Antibody Fv variants against the RNA-binding protein KhpA

An aspartate on the last strand of the RNA-binding protein KhpA puts a negative charge among exposed hydrophobic side chains. The site around it spans strands, loops and helices, and the binder facing it is an antibody Fv. All structures and changes in binding here come from a computational assessment of predicted interfaces, not from measurement.

Target sequence: MDLLTFIVRELVTKPDEVSVKETNKGNTVIFELSVAPEDTGKIIGKNGKRAQAIRSIMKAKYAKSGKRVVVDILG

Starting design: VH: QVQLVQSGAEVKKPGASVKVSCKASGYTFTDGAMHWVRQAPGQGLEWVGWIIPKNGGAFYAQKFRGRVTMTRDTSISTAYMELSRLRSDDTAVYYCARFATVDDGKPRSYWGRGTLVTVSS VL: QAVLTQPPSVSGAPGQRVTISCTGSSSKFGEDFIVHWYQQLPGTAPKLLIYGDDLRASGVPDRFSGSKSGTSASLAITGLQAEDEADYYCQSDDISDAGKVFGGGTQLTVL

The predicted pose of the binder on its target:
């Protein structure tokens, strides 16, 4: 189980509805995250702060590789 | 080869409802969300909401809550958007779309050609 | 309510460079918000130009480029051509409403 899926499954009420698609394009890794609609607020958090934290964790994971990380929430 | 084929133009009176269909082909319909976006004549794009075909769950822009319902039929790979209590300012082209996504390592989007809904008394 | 602000119109001569700005309200967008750009030719559906601030979509020439700094994004078009005459939209997440938001659109005229 990849890191983004693991984090998101712990934050939502419907972990079986979590979907993560990972794609590499050049020096960029792209994660397309989908959750059940009722869980979107949990992922985004107040004023987007939880989404920002999730993006920061993912950026930190790829920091040594120098890759740019994109986390696209809700498609 | 991805195609989103939408139902034909509709003319409605104020107070009525409209249901627009969007038939998908060329990809696994249950992969990812289907979005609905509208565009009034001469105006910009306005996001209406999204549906997850895998489970039928939907999320609507605040402006449309209480008036829009998004559904799907996975057996025919078709998404639907129904808008009720129509008023003249609902006149617009309604698009279904798979938003910005990465397909085979290539960023792409897929849009239907749009369905014109005209609301006039 | 989240808003992405674009100039209503821009113009340029063939061969020149134009830029289109897209500015989010700082209270509604974090420093890591993602901006996509769409082109809409007259009478057609929108087409993705730029994904994730600066990645060109498939088939988009390299004279189109995107950038972002803080809550402001920019689309640049160099070597302007007549077929670039279209409406251009930025799009991002509405953090406060958990949805998507489009900018108001920019009409590009090639003189």
């Amino acid at each position: 189980m990849d890191l983004l899926t693991f984090i998101v499954r712990e934050l939502v009420t419907k972990p079986d509805e979590v979907s993560v698609k990972e794609t590499n394009k050049g020096n960029t890794v792209i994660f397309e995250l989908s959750v059940a609609p009722e869980d979107t607020g949990k992922i985004i958090g107040k004023n987007g702060k939880r989404a920002q934290a999730i993006r920061s964790i993912m950026k930190a994971k790829y920091a040594k590789s120098g890759k740019r990380v994109v986390v696209d929430i809700l498609g | 080869q991805v195609q989103l084929v939408q139902s034909g133009a509709e003319v409605k009176k104020p107070g009525a409802s409209v249901k627009v269909s969007c038939k998908a082909s060329g990809y696994t319909f249950t992969d990812g969300a289907m979005h609905w976006v509208r565009q009034a004549p001469g105006q910009g794009l306005e996001w209406v909401g999204w549906i997850i075909p895998k489970n039928g769950g939907a999320f609507y822009a605040q402006k449309f809550r209480g008036r829009v319902t998004m559904t799907r039929d996975t057996s025919i790979s078709t998404a639907y958007m129904e808008l009720s209590r129509l008023r003249s300012d609902d006149t617009a082209v309604y698009y279904c779309a798979r938003f910005a996504t990465v397909d085979d390592g290539k960023p792409r989007s897929y849009w239907g050609r749009g369905t014109l809904v005209t609301v006039s008394s | 309510q989240a808003v992405l602000t674009q100039p209503p119109s821009v113009s340029g001569a063939p061969g020149q460079r134009v830029t289109i700005s897209c500015t989010g309200s700082s209270s509604k967008f974090g420093e890591d918000f993602i901006v996509h750009w769409y082109q809409q030719l007259p009478g057609t559906a929108p087409k993705l130009l730029i994904y994730g601030d600066d990645l060109r979509a498939s088939g988009v020439p390299d004279r189109f480029s995107g950038s972002k700094s803080g809550t402001s994004a920019s689309l640049a078009i160099t070597g302007l051509q007549a077929e670039d005459e279209a409406d251009y939209y930025c799009q991002s997440d509405d953090i406060s409403d958990a949805g998507k938001v489009f900018g108001g659109g920019t009409q590009l005229t090639v003189l």

Numbering is sequential along each chain. Binder residues always carry VH or VL, and residues without a chain label belong to KhpA. At the start, CDR-H3 and CDR-L2 lie against the strands, CDR-H2 meets E17, P37 and L74, and CDR-L1 reaches R55 and K59 on a helix. The aspartate, D72, pairs with VL K100 and hydrogen-bonds to VL Y51. Each mutant is made from, and compared with, the best design so far, called the incumbent.

VL I95→V leaves predicted binding about the same. The CDR-L3 isoleucine rests against N47 in a target loop, whereas the shorter valine makes a backbone-to-backbone hydrogen bond with G48. The exchange appears to be an even one, and the starting design remains the incumbent.

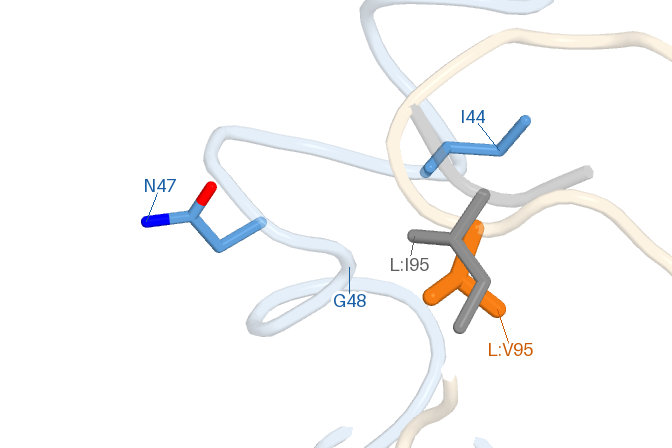
VL I95→V beside I44, N47 and G48, with the old side chain gray, the new one orange and target residues blue. Here and below, any dashes link polar atoms that lie close in one sampled model; the description keeps to bonds found in a majority of the models.

VH G105→Q + VL G30→N is expected to be a stronger binder. In CDR-H3, the glycine only grazes T23 and K25, while the glutamine forms a backbone hydrogen bond with K25. In CDR-L1, the asparagine brushes Q52 from a position that had no steady contact, and VL D32 settles against Q52 too. Either loop could supply the gain, and both replacements are carried forward.

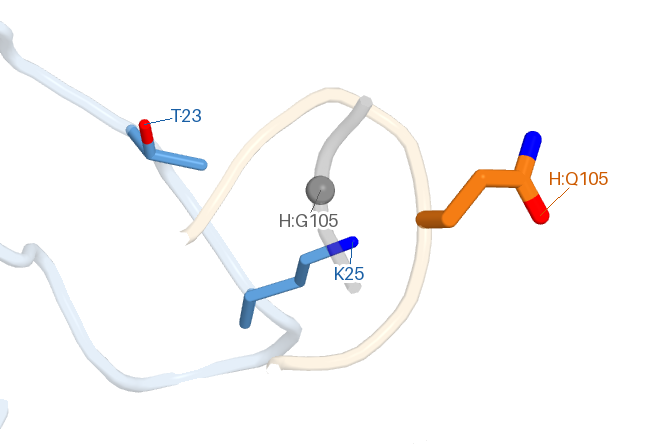
VH G105→Q with target residues T23 and K25.

The calculation strongly disfavors VH D103→E + VL N30→E. The original residues make only light contact, with K21 and Q52 respectively, and the mutant cannot be placed reliably on the target. Such marginal contacts do not explain so large a loss.

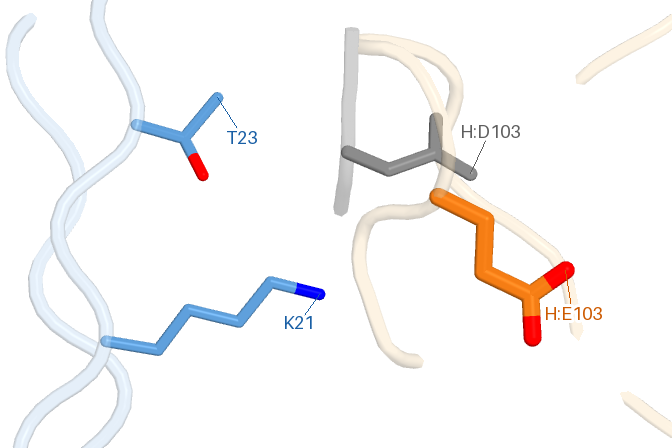
VH D103→E near target residues K21 and T23.

VH F99→L + VL D93→I is favored by the calculation and becomes the incumbent. The CDR-H3 replacement gives up a faint contact with G75. In CDR-L3, a salt bridge to R55 gives way to light contact with I44 and I73, and VL F33 now packs against I44 and A51. A nonpolar residue may suit this patch better than an aspartate, which in the starting design also lay near the like-charged D72. The two replacements are not tested separately.

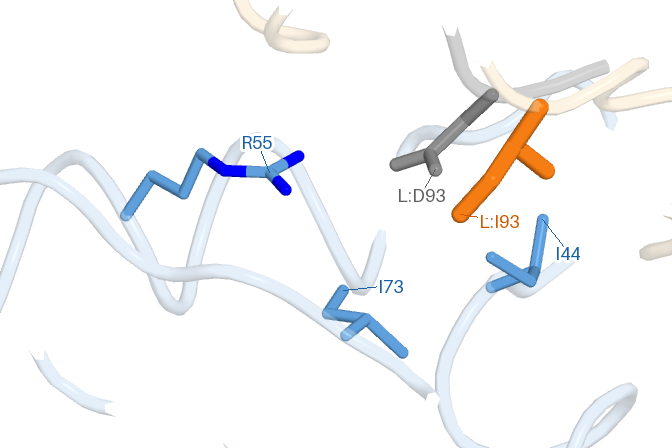
VL D93→I among target residues I44, R55 and I73.

With VH G57→L + VL D53→Q, a weaker binder is expected. The CDR-H2 leucine makes fuller contact with P37 than glycine does, but the CDR-L2 glutamine loses the salt bridge to R68 and finds no steady partner. VL F33 also leaves I44 and A51. The added packing plausibly fails to repay these losses.

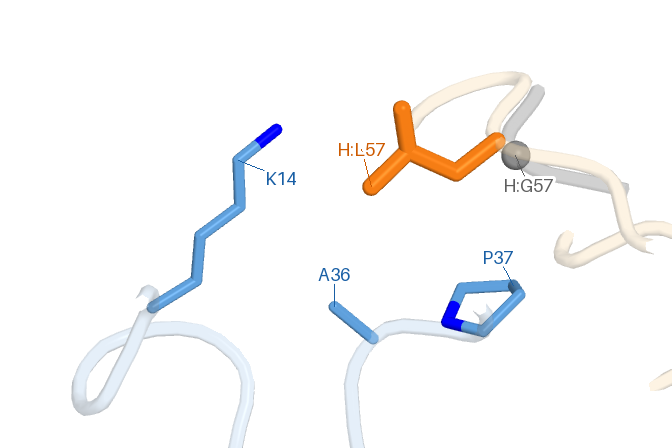
VH G57→L with target residues K14, A36 and P37.

VH F59→R + VH A100→Y is expected to be a much weaker binder. In CDR-H2, arginine only skims P37 and T40, where phenylalanine lay against the proline. In CDR-H3, tyrosine replaces a scarcely engaged alanine, hydrogen-bonds to D72 and leans on D72 and G75. However, VH V102 loses its backbone hydrogen bond with E32, VH Q105 leaves T23 and VL F33 leaves I44. The bulky ring may gain its contacts by displacing its neighbors.

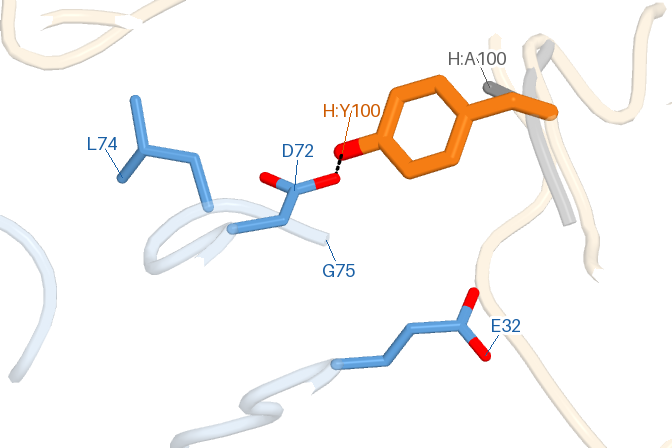
VH A100→Y beside target residues E32, D72, L74 and G75.

VH A100→R + VH V102→N is heavily disfavored by the calculation. In the incumbent, VH V102 makes backbone hydrogen bonds with K21 and E32 and fits against T23, I30 and E32. The mutant has no dependable bound arrangement. Asparagine probably matches this strand surface less well than a branched hydrophobic residue, and arginine may crowd the alanine's place near E32 and G75.

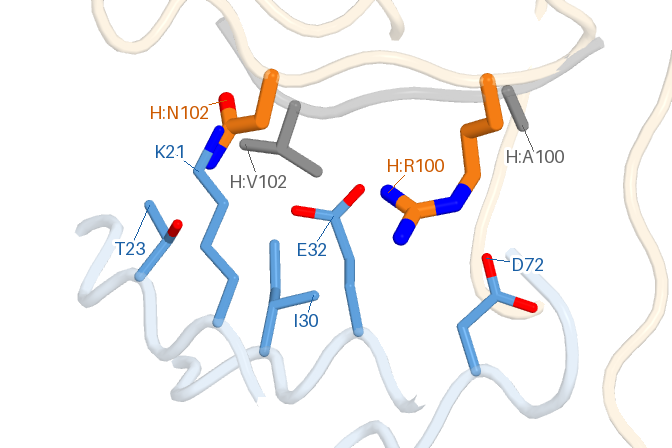
VH A100→R + VH V102→N laid onto the incumbent's pose, with target residues K21, T23, I30, E32 and D72.

For VH V102→E + VL F33→E, the expectation is a far weaker binder. The pair removes both the valine on the strands and the CDR-L1 ring that covers I44, G48 and A51, and no trustworthy complex emerges. A carboxylate beside I30 and the acidic E32 is a plausible cause, although this mutant cannot apportion the loss.

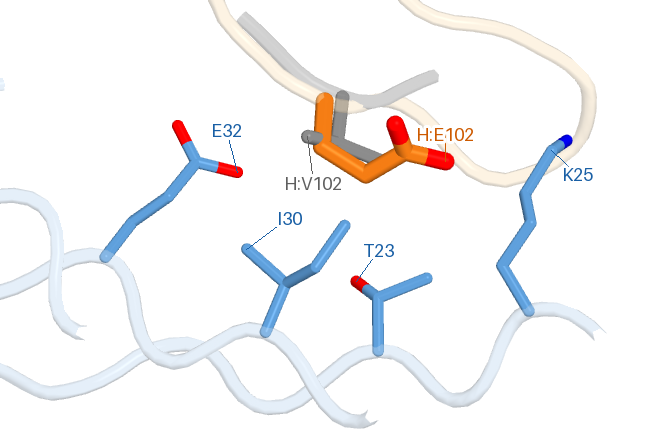
VH V102→E with target residues T23, K25, I30 and E32.

The calculation disfavors VH W50→H + VL N30→H. The CDR-H2 tryptophan spans P37 and L74, while the smaller histidine hardly reaches L74. VL H30 engages Q52 more fully than asparagine does, with a hydrogen bond, and VH H35 bonds to the L74 backbone. Meanwhile VL D32 loses its own bond to Q52 and VL I95 leaves G48. The new polar contacts seem insufficient to offset these losses and that of the broad ring.

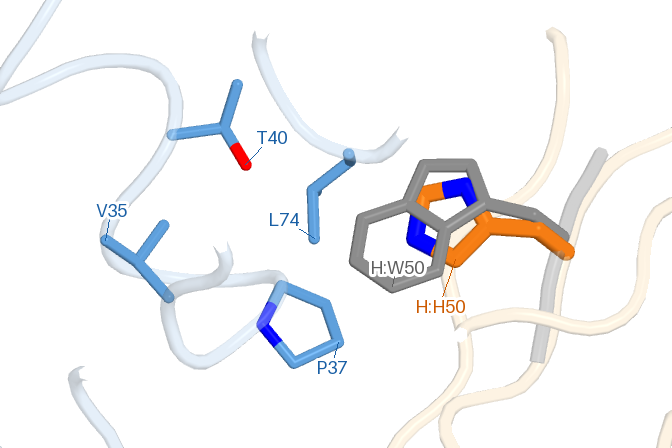
VH W50→H among target residues V35, P37, T40 and L74.

VL F33→Y is expected to be a weaker binder. Tyrosine keeps the contacts with G48 and A51 but loses the one with I44. As the hydroxyl is the only chemical difference, it likely shifts the ring away from that hydrophobic side chain.

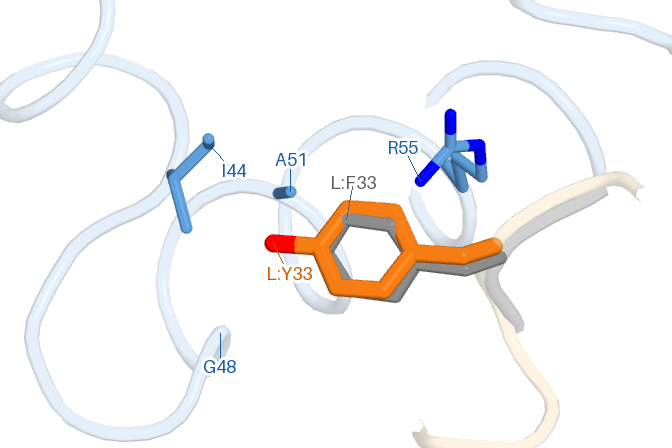
VL F33→Y facing target residues I44, G48, A51 and R55.

VH G57→Y + VL G52→D comes out strongly disfavored in the calculation. VH G57 sits at the edge of P37, and VL G52 makes a backbone hydrogen bond with R68. The mutant's placement is too uncertain for new contacts to be read. Either glycine may provide room, or a backbone shape, that a larger residue cannot.

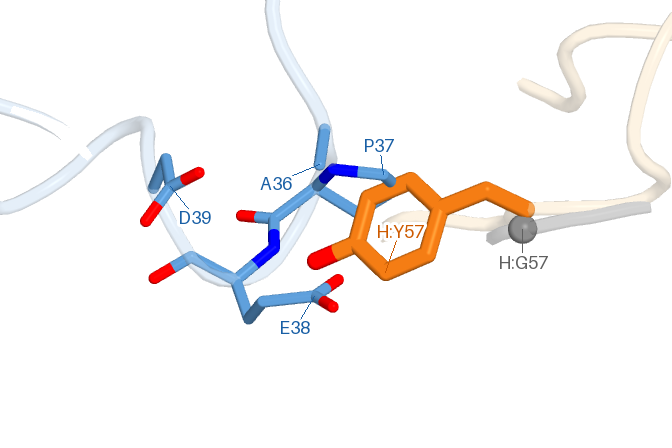
VH G57→Y laid onto the incumbent's pose, with target residues A36, P37, E38 and D39.

VH F59→M + VH D103→G is expected to bind much more weakly. Methionine keeps the packing against P37 and adds T40. The glycine forms a backbone hydrogen bond with K21, which the aspartate only brushed, but VH V102 loses its bond to that residue and VL F33 leaves G48. A more flexible CDR-H3 may sit differently on the strands, though the glycine's effect is not isolated.

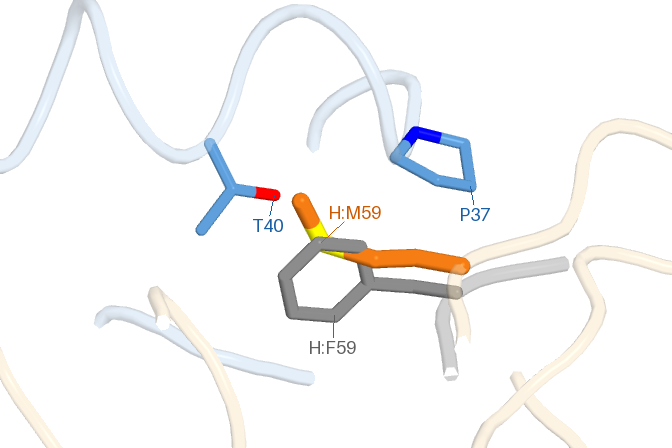
VH F59→M next to target residues P37 and T40.

The calculation favors VL L55→I, which is carried forward. The CDR-L2 leucine lies against T28 and I30. Isoleucine keeps I30 and exchanges T28 for K25, which VH P107 no longer contacts. The gain belongs to this replacement alone, and branching nearer the backbone may simply fit the strand surface better.

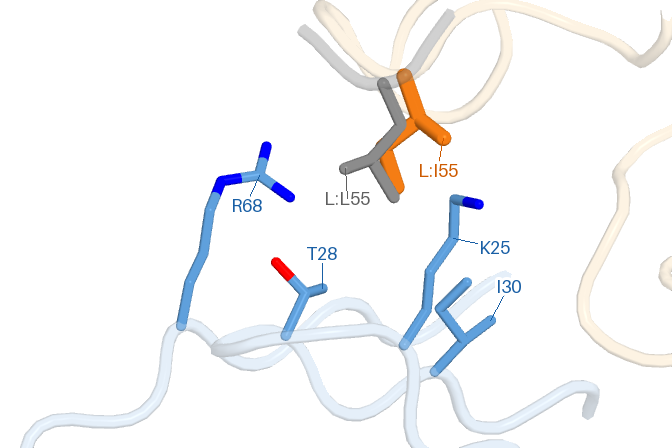
VL L55→I with target residues K25, T28, I30 and R68.

VH F59→Y is neither favored nor disfavored by the calculation. Both rings rest on P37, and the hydroxyl finds no partner on the target. The incumbent keeps its phenylalanine.

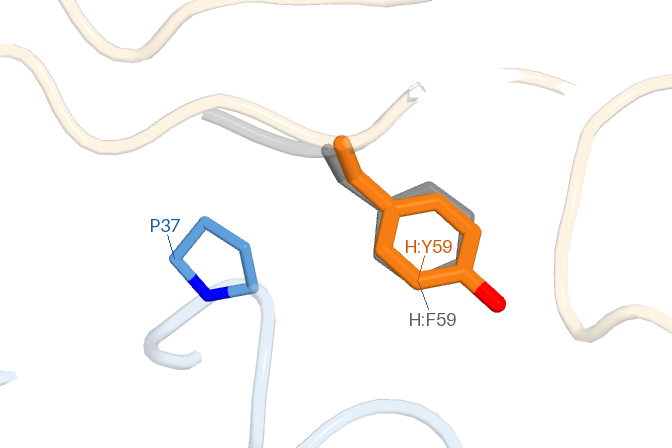
VH F59→Y beside target residue P37.

With VL D53→A + VL I55→D, a far weaker binder is expected. CDR-L2 gives up both a salt bridge to R68 and the hydrophobic side chain over K25 and I30, and the mutant has no reliable position on the target. Moving the acid along the loop probably leaves R68 less well paired while forcing a charge against nonpolar I30.

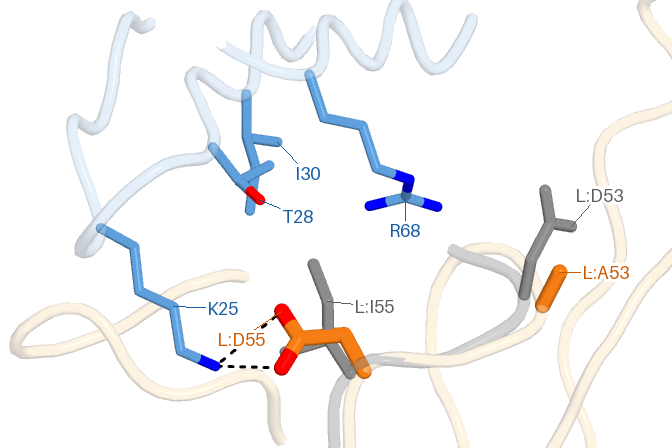
VL D53→A + VL I55→D with target residues K25, T28, I30 and R68.

VH V102→L + VL D32→T is sharply disfavored by the calculation. Leucine retains the valine's contacts, but nearby VH Q105 loses its hydrogen bonds with N24 and K25. In CDR-L1, the aspartate's hydrogen bonds with Q52 and R55 give way to glancing contacts from threonine. VH T101 gains a bond to E32 and VH P107 returns to K25, apparently without compensating. A shifted CDR-H3, a loosened CDR-L1 or both could be responsible.

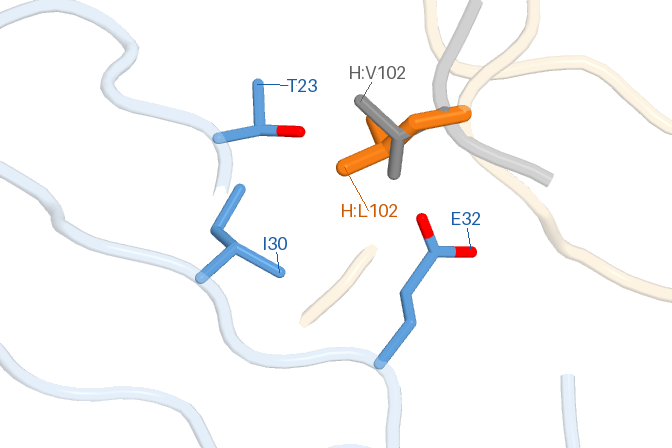
VH V102→L against target residues T23, I30 and E32.

VH I52→D + VL F33→E is expected to be a stronger binder and becomes the incumbent. The glutamate trades the ring's packing on I44, G48 and A51 for a salt bridge with R55, while VL I93 closes onto I44. The CDR-H2 aspartate keeps contact with P37 but sits near the like-charged E17, so the salt bridge is the likelier, though unproven, source of the gain. This also suggests that VH V102→E was the main liability in the earlier pairing with VL F33→E.

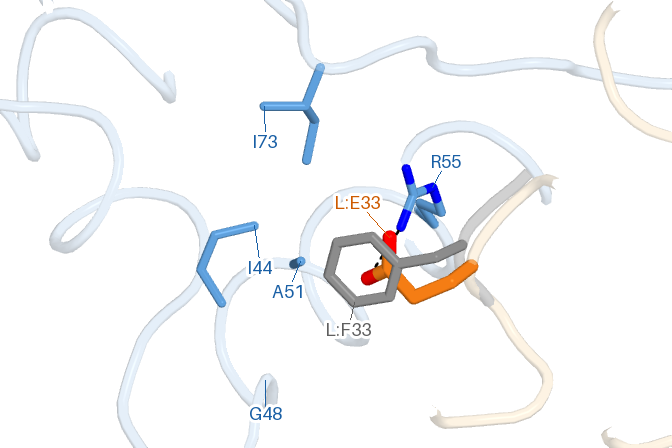
VL F33→E among target residues I44, G48, A51, R55 and I73.

VH F59→L + VL D54→A is expected to bind about as well as the incumbent, which stays. Phenylalanine by now only grazes P37, and leucine is similarly loose against P37 and T40. The alanine gives up a salt bridge to R68, and VH D103 loses one to K21. The contacts do not explain why these losses cost so little.

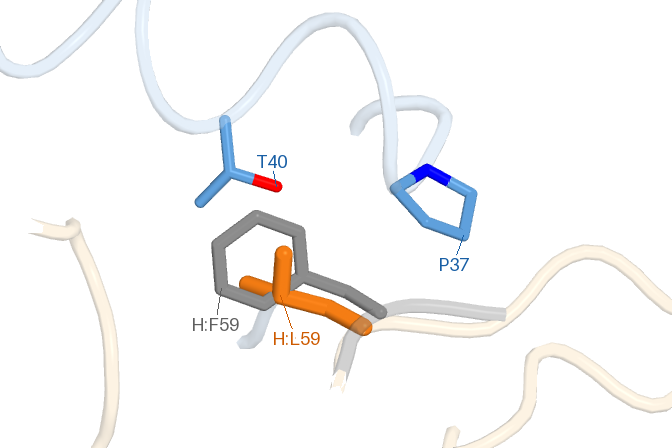
VH F59→L near target residues P37 and T40.

The best design overall carries VH I52→D + VH F99→L + VH G105→Q + VL G30→N + VL F33→E + VL L55→I + VL D93→I. It is expected to be a much stronger binder than the start, and its interface is predicted with confidence.

Final design: VH: QVQLVQSGAEVKKPGASVKVSCKASGYTFTDGAMHWVRQAPGQGLEWVGWIDPKNGGAFYAQKFRGRVTMTRDTSISTAYMELSRLRSDDTAVYYCARLATVDDQKPRSYWGRGTLVTVSS VL: QAVLTQPPSVSGAPGQRVTISCTGSSSKFNEDEIVHWYQQLPGTAPKLLIYGDDIRASGVPDRFSGSKSGTSASLAITGLQAEDEADYYCQSIDISDAGKVFGGGTQLTVL

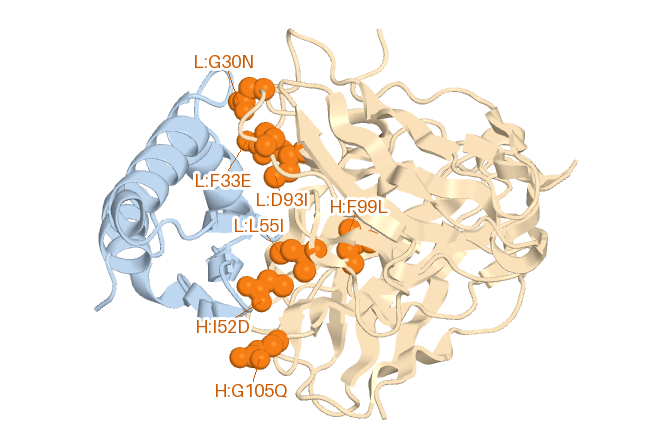
The final complex, with KhpA pale blue, the Fv pale orange and side chains that differ from the start as orange spheres.

On the strands of KhpA, the predictions favor compact, branched hydrophobic residues around I30, namely VH V102 and VL I55, together with backbone hydrogen bonds from VH V102 to K21 and E32 and from VH Q105 to K25. D72 takes hydrogen bonds from VL H36 and VL Y51, with VL I34 packed alongside. Near P37, the broad ring of VH W50 appears preferable to histidine, while VH F59 tolerates tyrosine and apparently leucine.

For the target's basic residues, the predictions favor acidic partners: VL E33 at R55, VL D32 at K59, VL D53 at R68 and VH D103 at K21. VL D54 seems more dispensable. The neighboring I44 is best kept under nonpolar cover, here from VL I93 and VL I95.

The warnings rest mostly on paired replacements and are correspondingly tentative. The predictions favor avoiding bulk at VH A100, VH G57 and VL G52, polar or larger residues at VH V102, changes to VH D103, tyrosine at VL position 33, and any acid placed against I30.